Swapping side chains on a minibinder for a DUF5615 protein

The target was a bacterial DUF5615 domain-containing protein.

Target sequence: MRLIVDAQLPRRLSIWFCSIGHDSIHTLNLPERNRTADNSVAKIADSDGRIVVTKDSDFLSLKLLTHSPQKLLFVSAGNLNNDSLLHMFESNIDIIEKLFLTFEIVEINASMVIGRNLD

Starting binder sequence: QPRRRFIEIVINPDDDSPAARALRRIQRRRKAAWEAGDYALYDRLTDEARRVIERSGLADMRDLLDRALQ

Computed backbone of the complex, before any changes:
């Protein structure tokens, strides 16, 4: 997968995606860094064919209103330390990749992964 | 009424609780009902999944599923 990890998620997650063979960048890699607006992140992601990875529900609202970003990985797992966050992704990465073959939105927490589209 | 769409539910593979096993059975039946065009059965099985989650006190699963059904 090609991904962009939002600033509220750790750089370590983006590094981990790369370590297992995905193409991930972090919003801190962008010129405006953590000041990059949500609609700018979504636009960059769509132009690059990247999935936006975020904890911020504002990206769900943006996708509803503007149909951008095209693909969204929404993390609703609350406050996890970095090791628990990476473990959650390690346990579910294959199913996340599979779900993005069919769905535009994948939501993950510690208990389940859901794939869905917007109406 | 809201437009019906297919929602895929995947329970954490490390969870072997009775609730997790029940939810996996329900999801298999939901997928089969959807593929057969039996949307009334699909909706009943979705309600059954919600009831399993509520009886088991699984608030994080309920919140995620409720968001997906909106």
């Amino acid at each position: 997968m090609r991904l962009i990890v939002d600033a509220q998620l750790p750089r370590r997650l983006s590094i981990w995606f790369c370590s297992i063979g995905h193409d991930s960048i972090h919003t801190l890699n962008l010129p405006e860094r953590n000041r990059t607006a949500d609609n700018s992140v979504a636009k960059i992601a769509d132009s690059d064919g990247r999935i936006v990875v975020t904890k911020d529900s504002d990206f769900l609202s943006l996708k509803l209103l503007t149909h951008s970003p095209q693909k969204l990985l929404f993390v609703s797992a609350g406050n996890l330390n970095n090791d628990s966050l990476l473990h959650m992704f390690e346990s579910n990465i294959d199913i996340i990749e599979k779900l993005f073959l069919t769905f535009e939105i994948v939501e993950i927490n510690a208990s389940m992964v859901i794939g869905r589209n917007l109406d | 009424q809201p437009r019906r769409r297919f929602i895929e539910i995947v329970i954490n593979p490390d969870d072997d609780s009775p609730a997790a096993r029940a939810l996996r059975r329900i999801q298999r039946r939901r997928k089969a009902a959807w593929e057969a065009g039996d949307y009334a059965l699909y909706d009943r099985l979705t309600d059954e999944a919600r009831r399993v989650i509520e009886r088991s006190g699984l608030a994080d699963m309920r919140d995620l599923l409720d968001r997906a059904l909106q």

Every structure and binding outcome here came from prediction, and none was measured.

1. The first variant made the swap E8I in the starting design, our initial incumbent, and was predicted to bind worse. On the binder's first strand, both side chains lay against the target's L99 and F103, and the backbone hydrogen bond to target G115 held. Isoleucine might seem a natural partner for those greasy neighbours, but it added no contact, and binder R5 lost its hydrogen bond to the backbone of target N117.

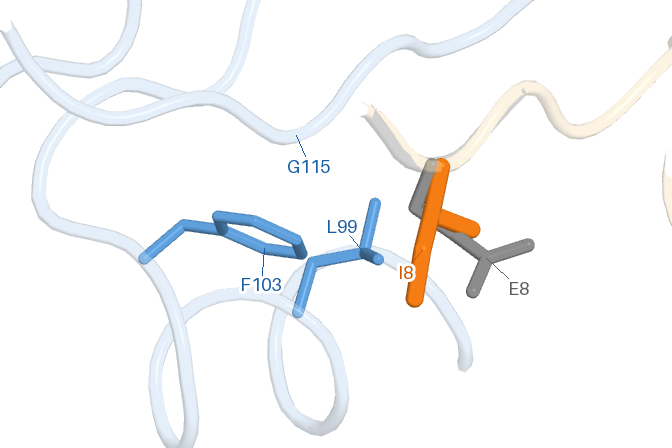
E8I beside target L99, F103 and G115, with the old side chain gray, the new one orange and target residues blue. Dashes in these pictures mark polar contacts in a single prediction; a bond that most other predictions lack is treated as absent in the text.

2. Next came P13F, in the loop after that strand, and it came out far behind. The proline had only brushed the target's S91 and N92, and phenylalanine found no lasting partner. Binder L65 also slipped off target I114. Perhaps the large ring disturbed the loop while burying nothing in return.

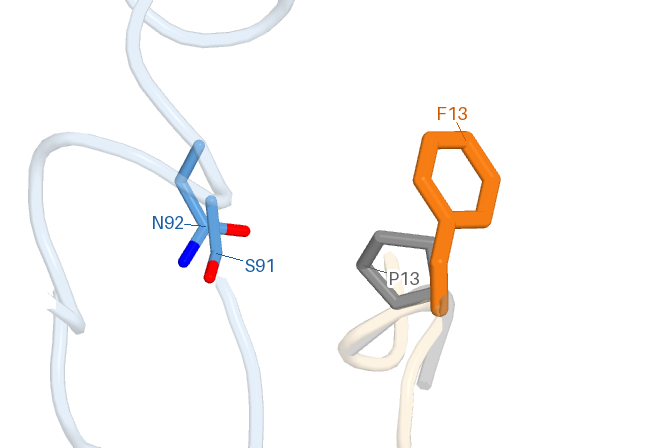
P13F near the target's S91 and N92.

3. L65I, in the binder's third helix, was predicted to be harmful. Leucine had rested on target I114, and isoleucine reached target M112 as well, but binder L64 lost touch with target I108. Branching close to the backbone suits a helix less well, which may have outweighed the added contact.

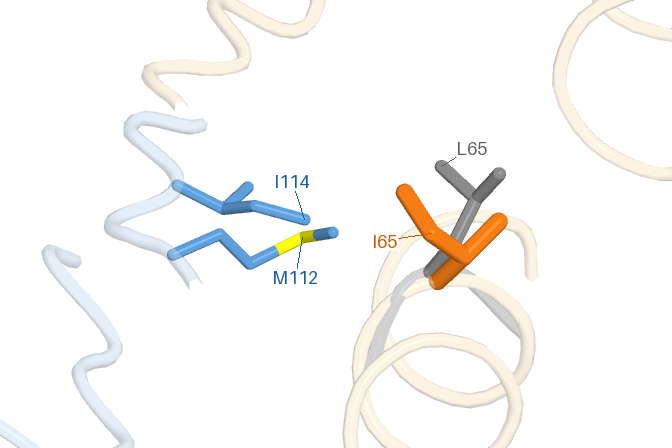
L65I with target M112 and I114.

4. Back on the first strand, I11F made the design far less likely to bind, by the model. The ring sat against target M112 as isoleucine had, while binder L65 left target I114. One reading is that extra bulk on the strand displaced the helix that shared this patch of the target.

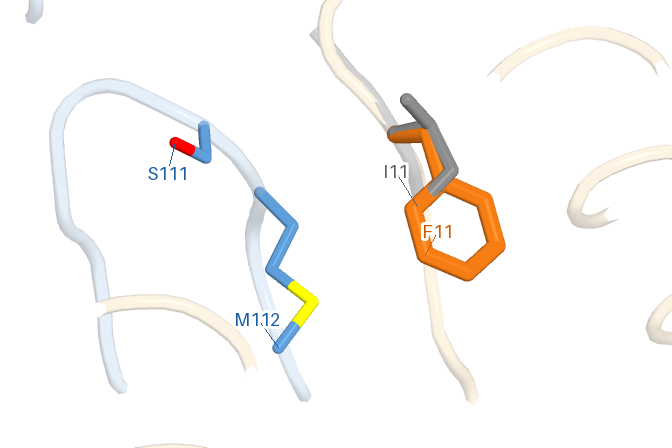
I11F beside target S111 and M112.

5. V10W, on the same strand, came out behind the incumbent. Valine had leaned on target I95 and made a main-chain hydrogen bond with target V113. Tryptophan kept both and added packing against that same V113, so the contacts did not explain the setback.

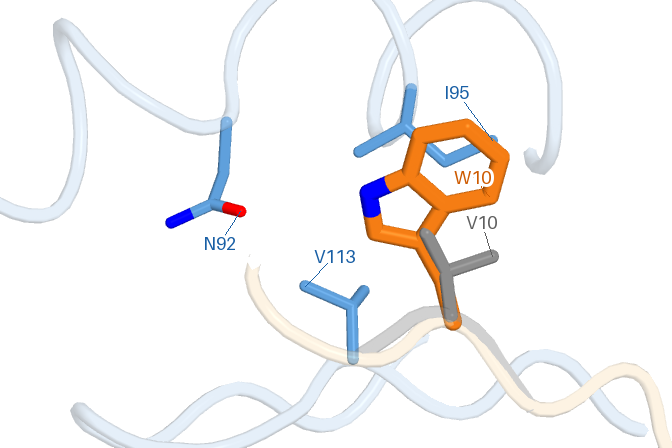
V10W among target N92, I95 and V113.

6. The variant with A68Y, near the end of the third helix, was predicted to bind far worse. Alanine had nestled against target I114. Tyrosine instead lay along target E107 and R116, hydrogen bonding to the glutamate. Meanwhile binder R5 lost its hydrogen bond to target N117, and binder D60 lost its bonds to target N109 and S111. Making room for the ring probably shifted the wider interface.

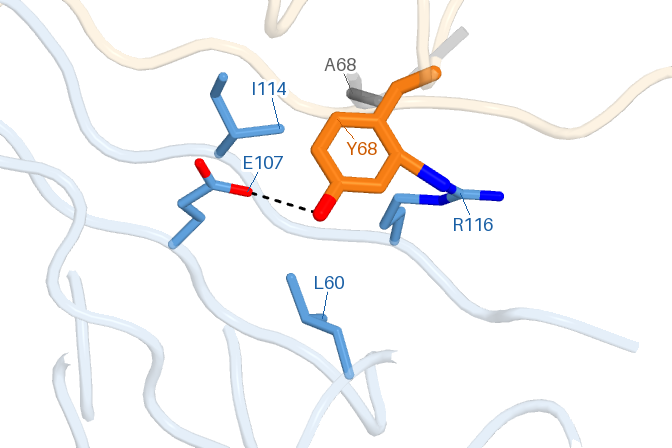
A68Y with target L60, E107, I114 and R116.

7. L58R, in the loop before the third helix, was predicted to bind better. Leucine had made no persistent contact with the target, whereas arginine hydrogen bonded to target S111, and binder R67 also settled against target L60. A long side chain with a polar tip apparently put an idle position to work. This variant became the incumbent, and L58R was carried forward.

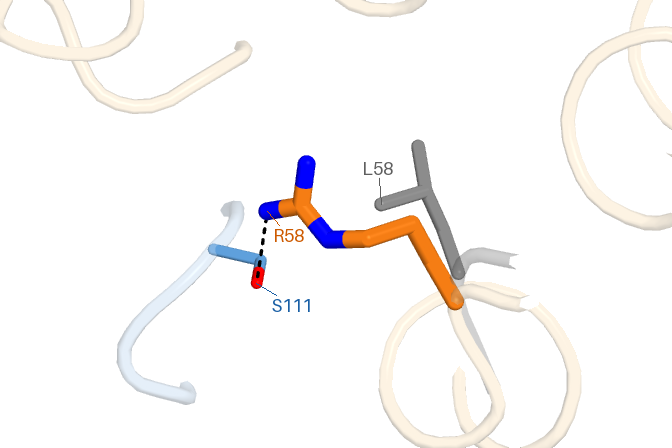
L58R and the target's S111.

8. On that new background, L64V was predicted to be harmless, but no better, so the incumbent stayed. In the third helix, leucine had touched target E107, N109, M112 and I114, and valine kept all but N109. Binder L65 lost target I114, and binder R67 lost its packing against target L60 and E107. That so much could go at no clear cost suggested these contacts were dispensable.

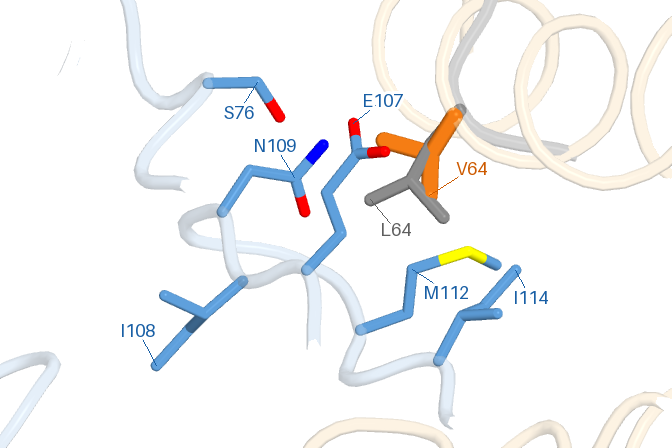
L64V among target S76, E107, I108, N109, M112 and I114.

9. A68E came out far behind. Glutamate kept alanine's contact with target I114 and formed a salt bridge to target R116, but it also sat near the negative charge of target E107. Binder R3 gained contact with target D119, while binder L65 came off target I114 and binder R67 off target L60 and F74. Repulsion may have contributed, though the tyrosine result pointed to a shared problem of size.

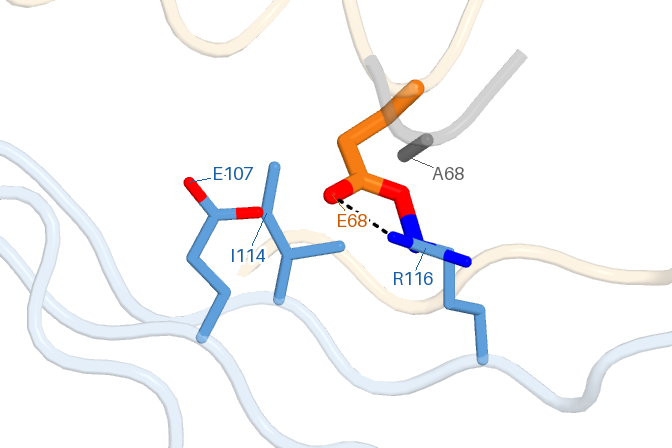
A68E beside target E107, I114 and R116.

10. With D60T, early in the third helix, the model made binding far less likely. Threonine reproduced aspartate's hydrogen bonds, from its backbone to target N109 and also to target S111. The changes lay elsewhere: binder R58 let go of target S111, and binder L65 and R67 left target I114 and L60, respectively. Aspartate's charge may have helped hold the nearby arginine in place.

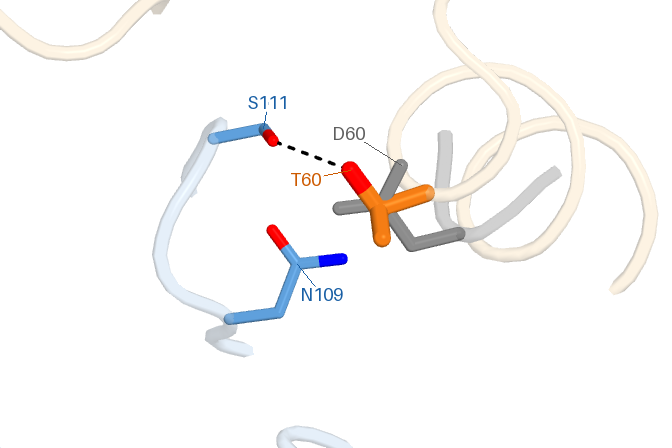
D60T with target N109 and S111.

11. One residue along, M61N was predicted to bind worse. Methionine had covered target S111 and M112. Asparagine kept the latter contact and hydrogen bonded to target N109, and binder R67 gained a bond to target S76. However, binder D60 lost its bonds to target N109 and S111, and binder R5 its salt bridge to target D119. The new polar contacts seemed a poor trade for methionine's flexible packing and the existing network.

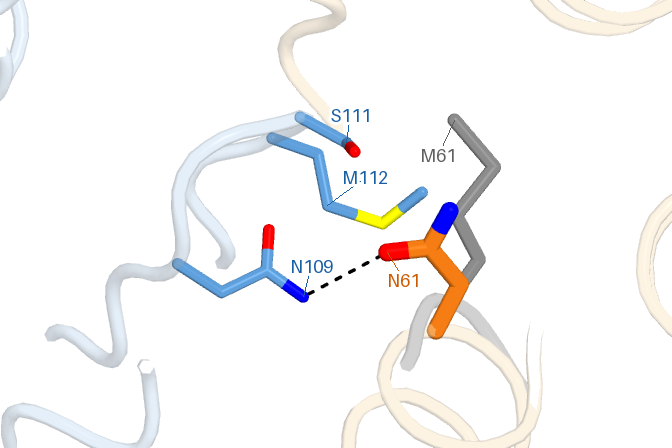
M61N near target N109, S111 and M112.

12. L64Y was predicted to be very harmful. Tyrosine retained all of leucine's partners and added hydrogen bonds to the backbone of target N109 and M112, while binder I9 picked up target M112. Yet binder R58 lost its bond to target S111, and binder L65 and R67 lost target I114 and L60. The ring may have acted as a wedge, engaging well locally at its neighbours' expense.

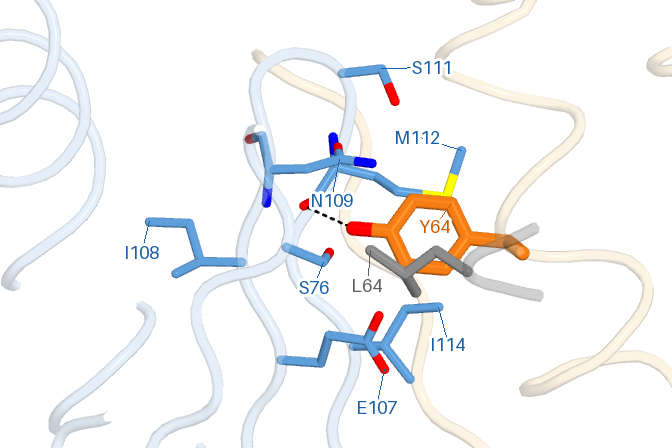
L64Y among target residues including E107, N109, M112 and I114.

13. I11V came out level with the incumbent and was not kept. Where isoleucine had rested against target M112, the shorter valine only grazed target S111 and M112, and no other contact changed. Set beside the phenylalanine variant, this suggested that the strand position tolerated a little trimming much more readily than added bulk.

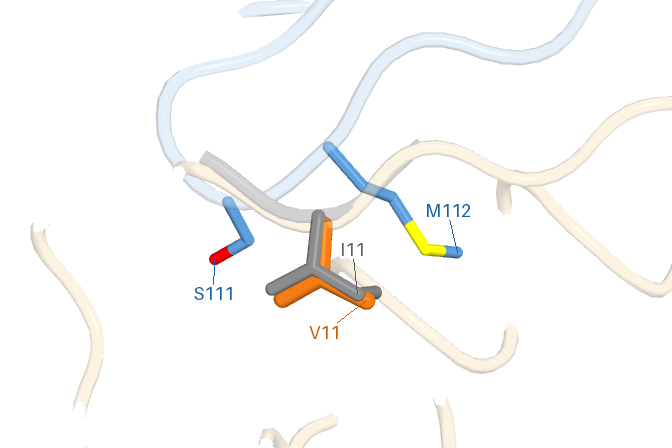
I11V beside target S111 and M112.

14. The P13N variant was predicted to bind about as well as the incumbent, which stayed in place. Proline had skimmed target S91, N92 and I95, and asparagine held on to none of them, though binder R3 gained contact with target D119. Proline itself therefore seemed unnecessary, and the earlier trouble here more likely came from phenylalanine's size or greasiness.

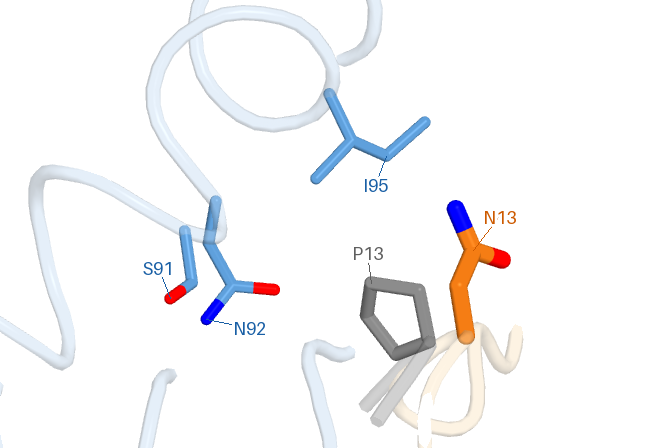
P13N near target S91, N92 and I95.

15. N12E, just past the first strand, was less likely to bind, by the model. Glutamate preserved the packing and main-chain hydrogen bond with target S111, but exchanged asparagine's bond to the backbone of target A110 for one to target N92. Binder R67 also lost target L60. An amide can donate a hydrogen bond to a backbone carbonyl and a carboxylate cannot, which may explain the preference.

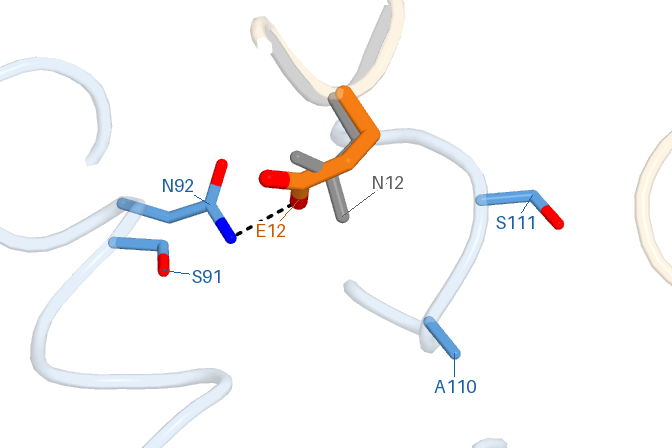
N12E with target S91, N92, A110 and S111.

16. L64A came out ahead. Alanine only skimmed target E107, N109, M112 and I114, where leucine had made full contact. Binder I9 moved from target I114 to M112, and binder L65 and R67 lost target I114 and L60, but the backbone of binder R67 gained a hydrogen bond to target R116. With valine level and tyrosine far behind, a plausible inference was that removing enough bulk let the helix settle more comfortably. L64A joined L58R in the new incumbent.

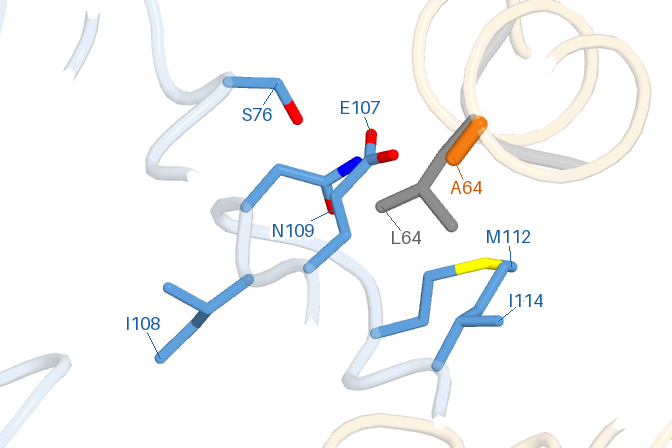
L64A among target S76, E107, I108, N109, M112 and I114.

17. I11E was predicted to bind worse than that incumbent. Isoleucine's packing against target M112 gave way to glancing contact with target S111 and M112. Valine had loosened the same contact without penalty, so the likelier cost was placing a charge beside the target's nonpolar methionine.

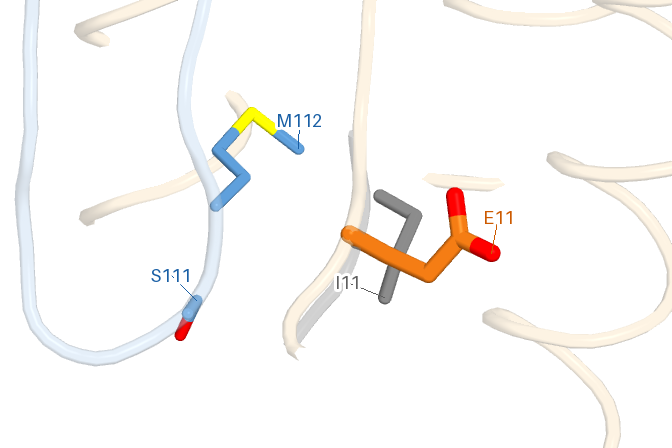
I11E beside target S111 and M112.

18. R3P, in the binder's opening loop, was predicted to be harmless, with no gain, and was not carried forward. Arginine had scarcely reached target D119, and proline had no stable partner on the target. There was apparently little at this position to lose.

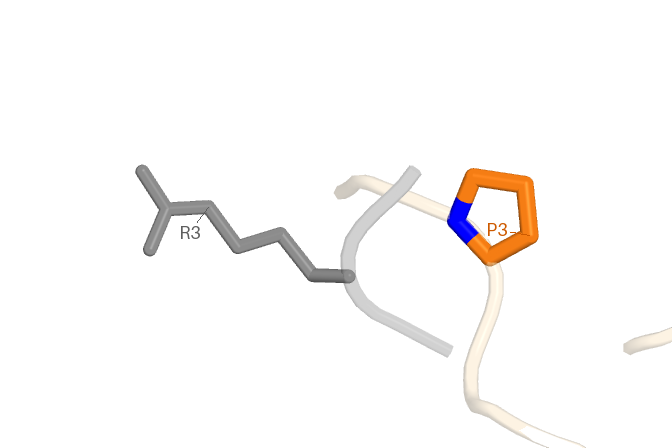
R3P, with the old binder laid onto the new pose and no target residue close enough to draw.

The best design overall carried L58R and L64A. It was predicted to bind far better than the starting design, and its interface was modelled with confidence.

Final binder sequence: QPRRRFIEIVINPDDDSPAARALRRIQRRRKAAWEAGDYALYDRLTDEARRVIERSGRADMRDALDRALQ

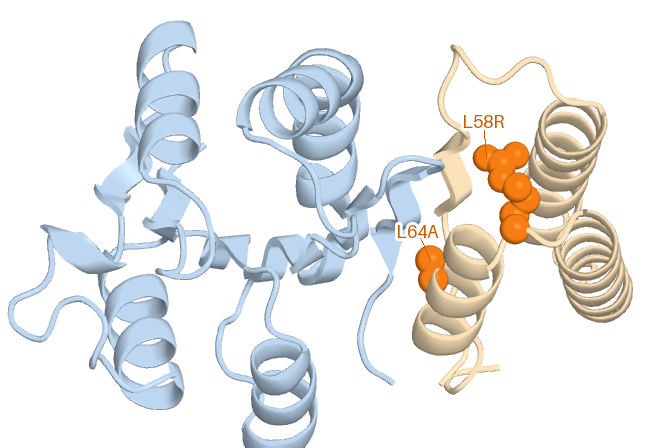
The final complex, with the target pale blue, the binder pale orange and the side chains changed by L58R and L64A as orange spheres.

So what did this target want from a binder? The predictions favored a strand paired with the target's own, with the backbones of binder E8, V10 and N12 bonded to target G115, V113 and S111. Around that pairing, binder F6 and E8 covered target F103, binder V10 met target I95, and the nonpolar binder residues I9, I11 and M61 gathered around target M112. Binder position 11 did best with a modest aliphatic side chain, and position 12 with an amide that could reach the backbone of target A110.

The favored polar contacts framed this core. Binder R58 and D60 hydrogen bonded to target S111, while binder R5 and R67 formed salt bridges with target D119 and E107. Along the third helix, the predictions preferred alanine at binder positions 64 and 68.

They disfavored large aromatic rings at binder positions 10, 11, 13, 64 and 68, glutamate at 11, 12 and 68, isoleucine at 8 and 65, threonine at 60 and asparagine at 61. Above all, they favored side chains that left the surrounding hydrogen bonds intact, since a swap that gained contacts of its own often came out behind.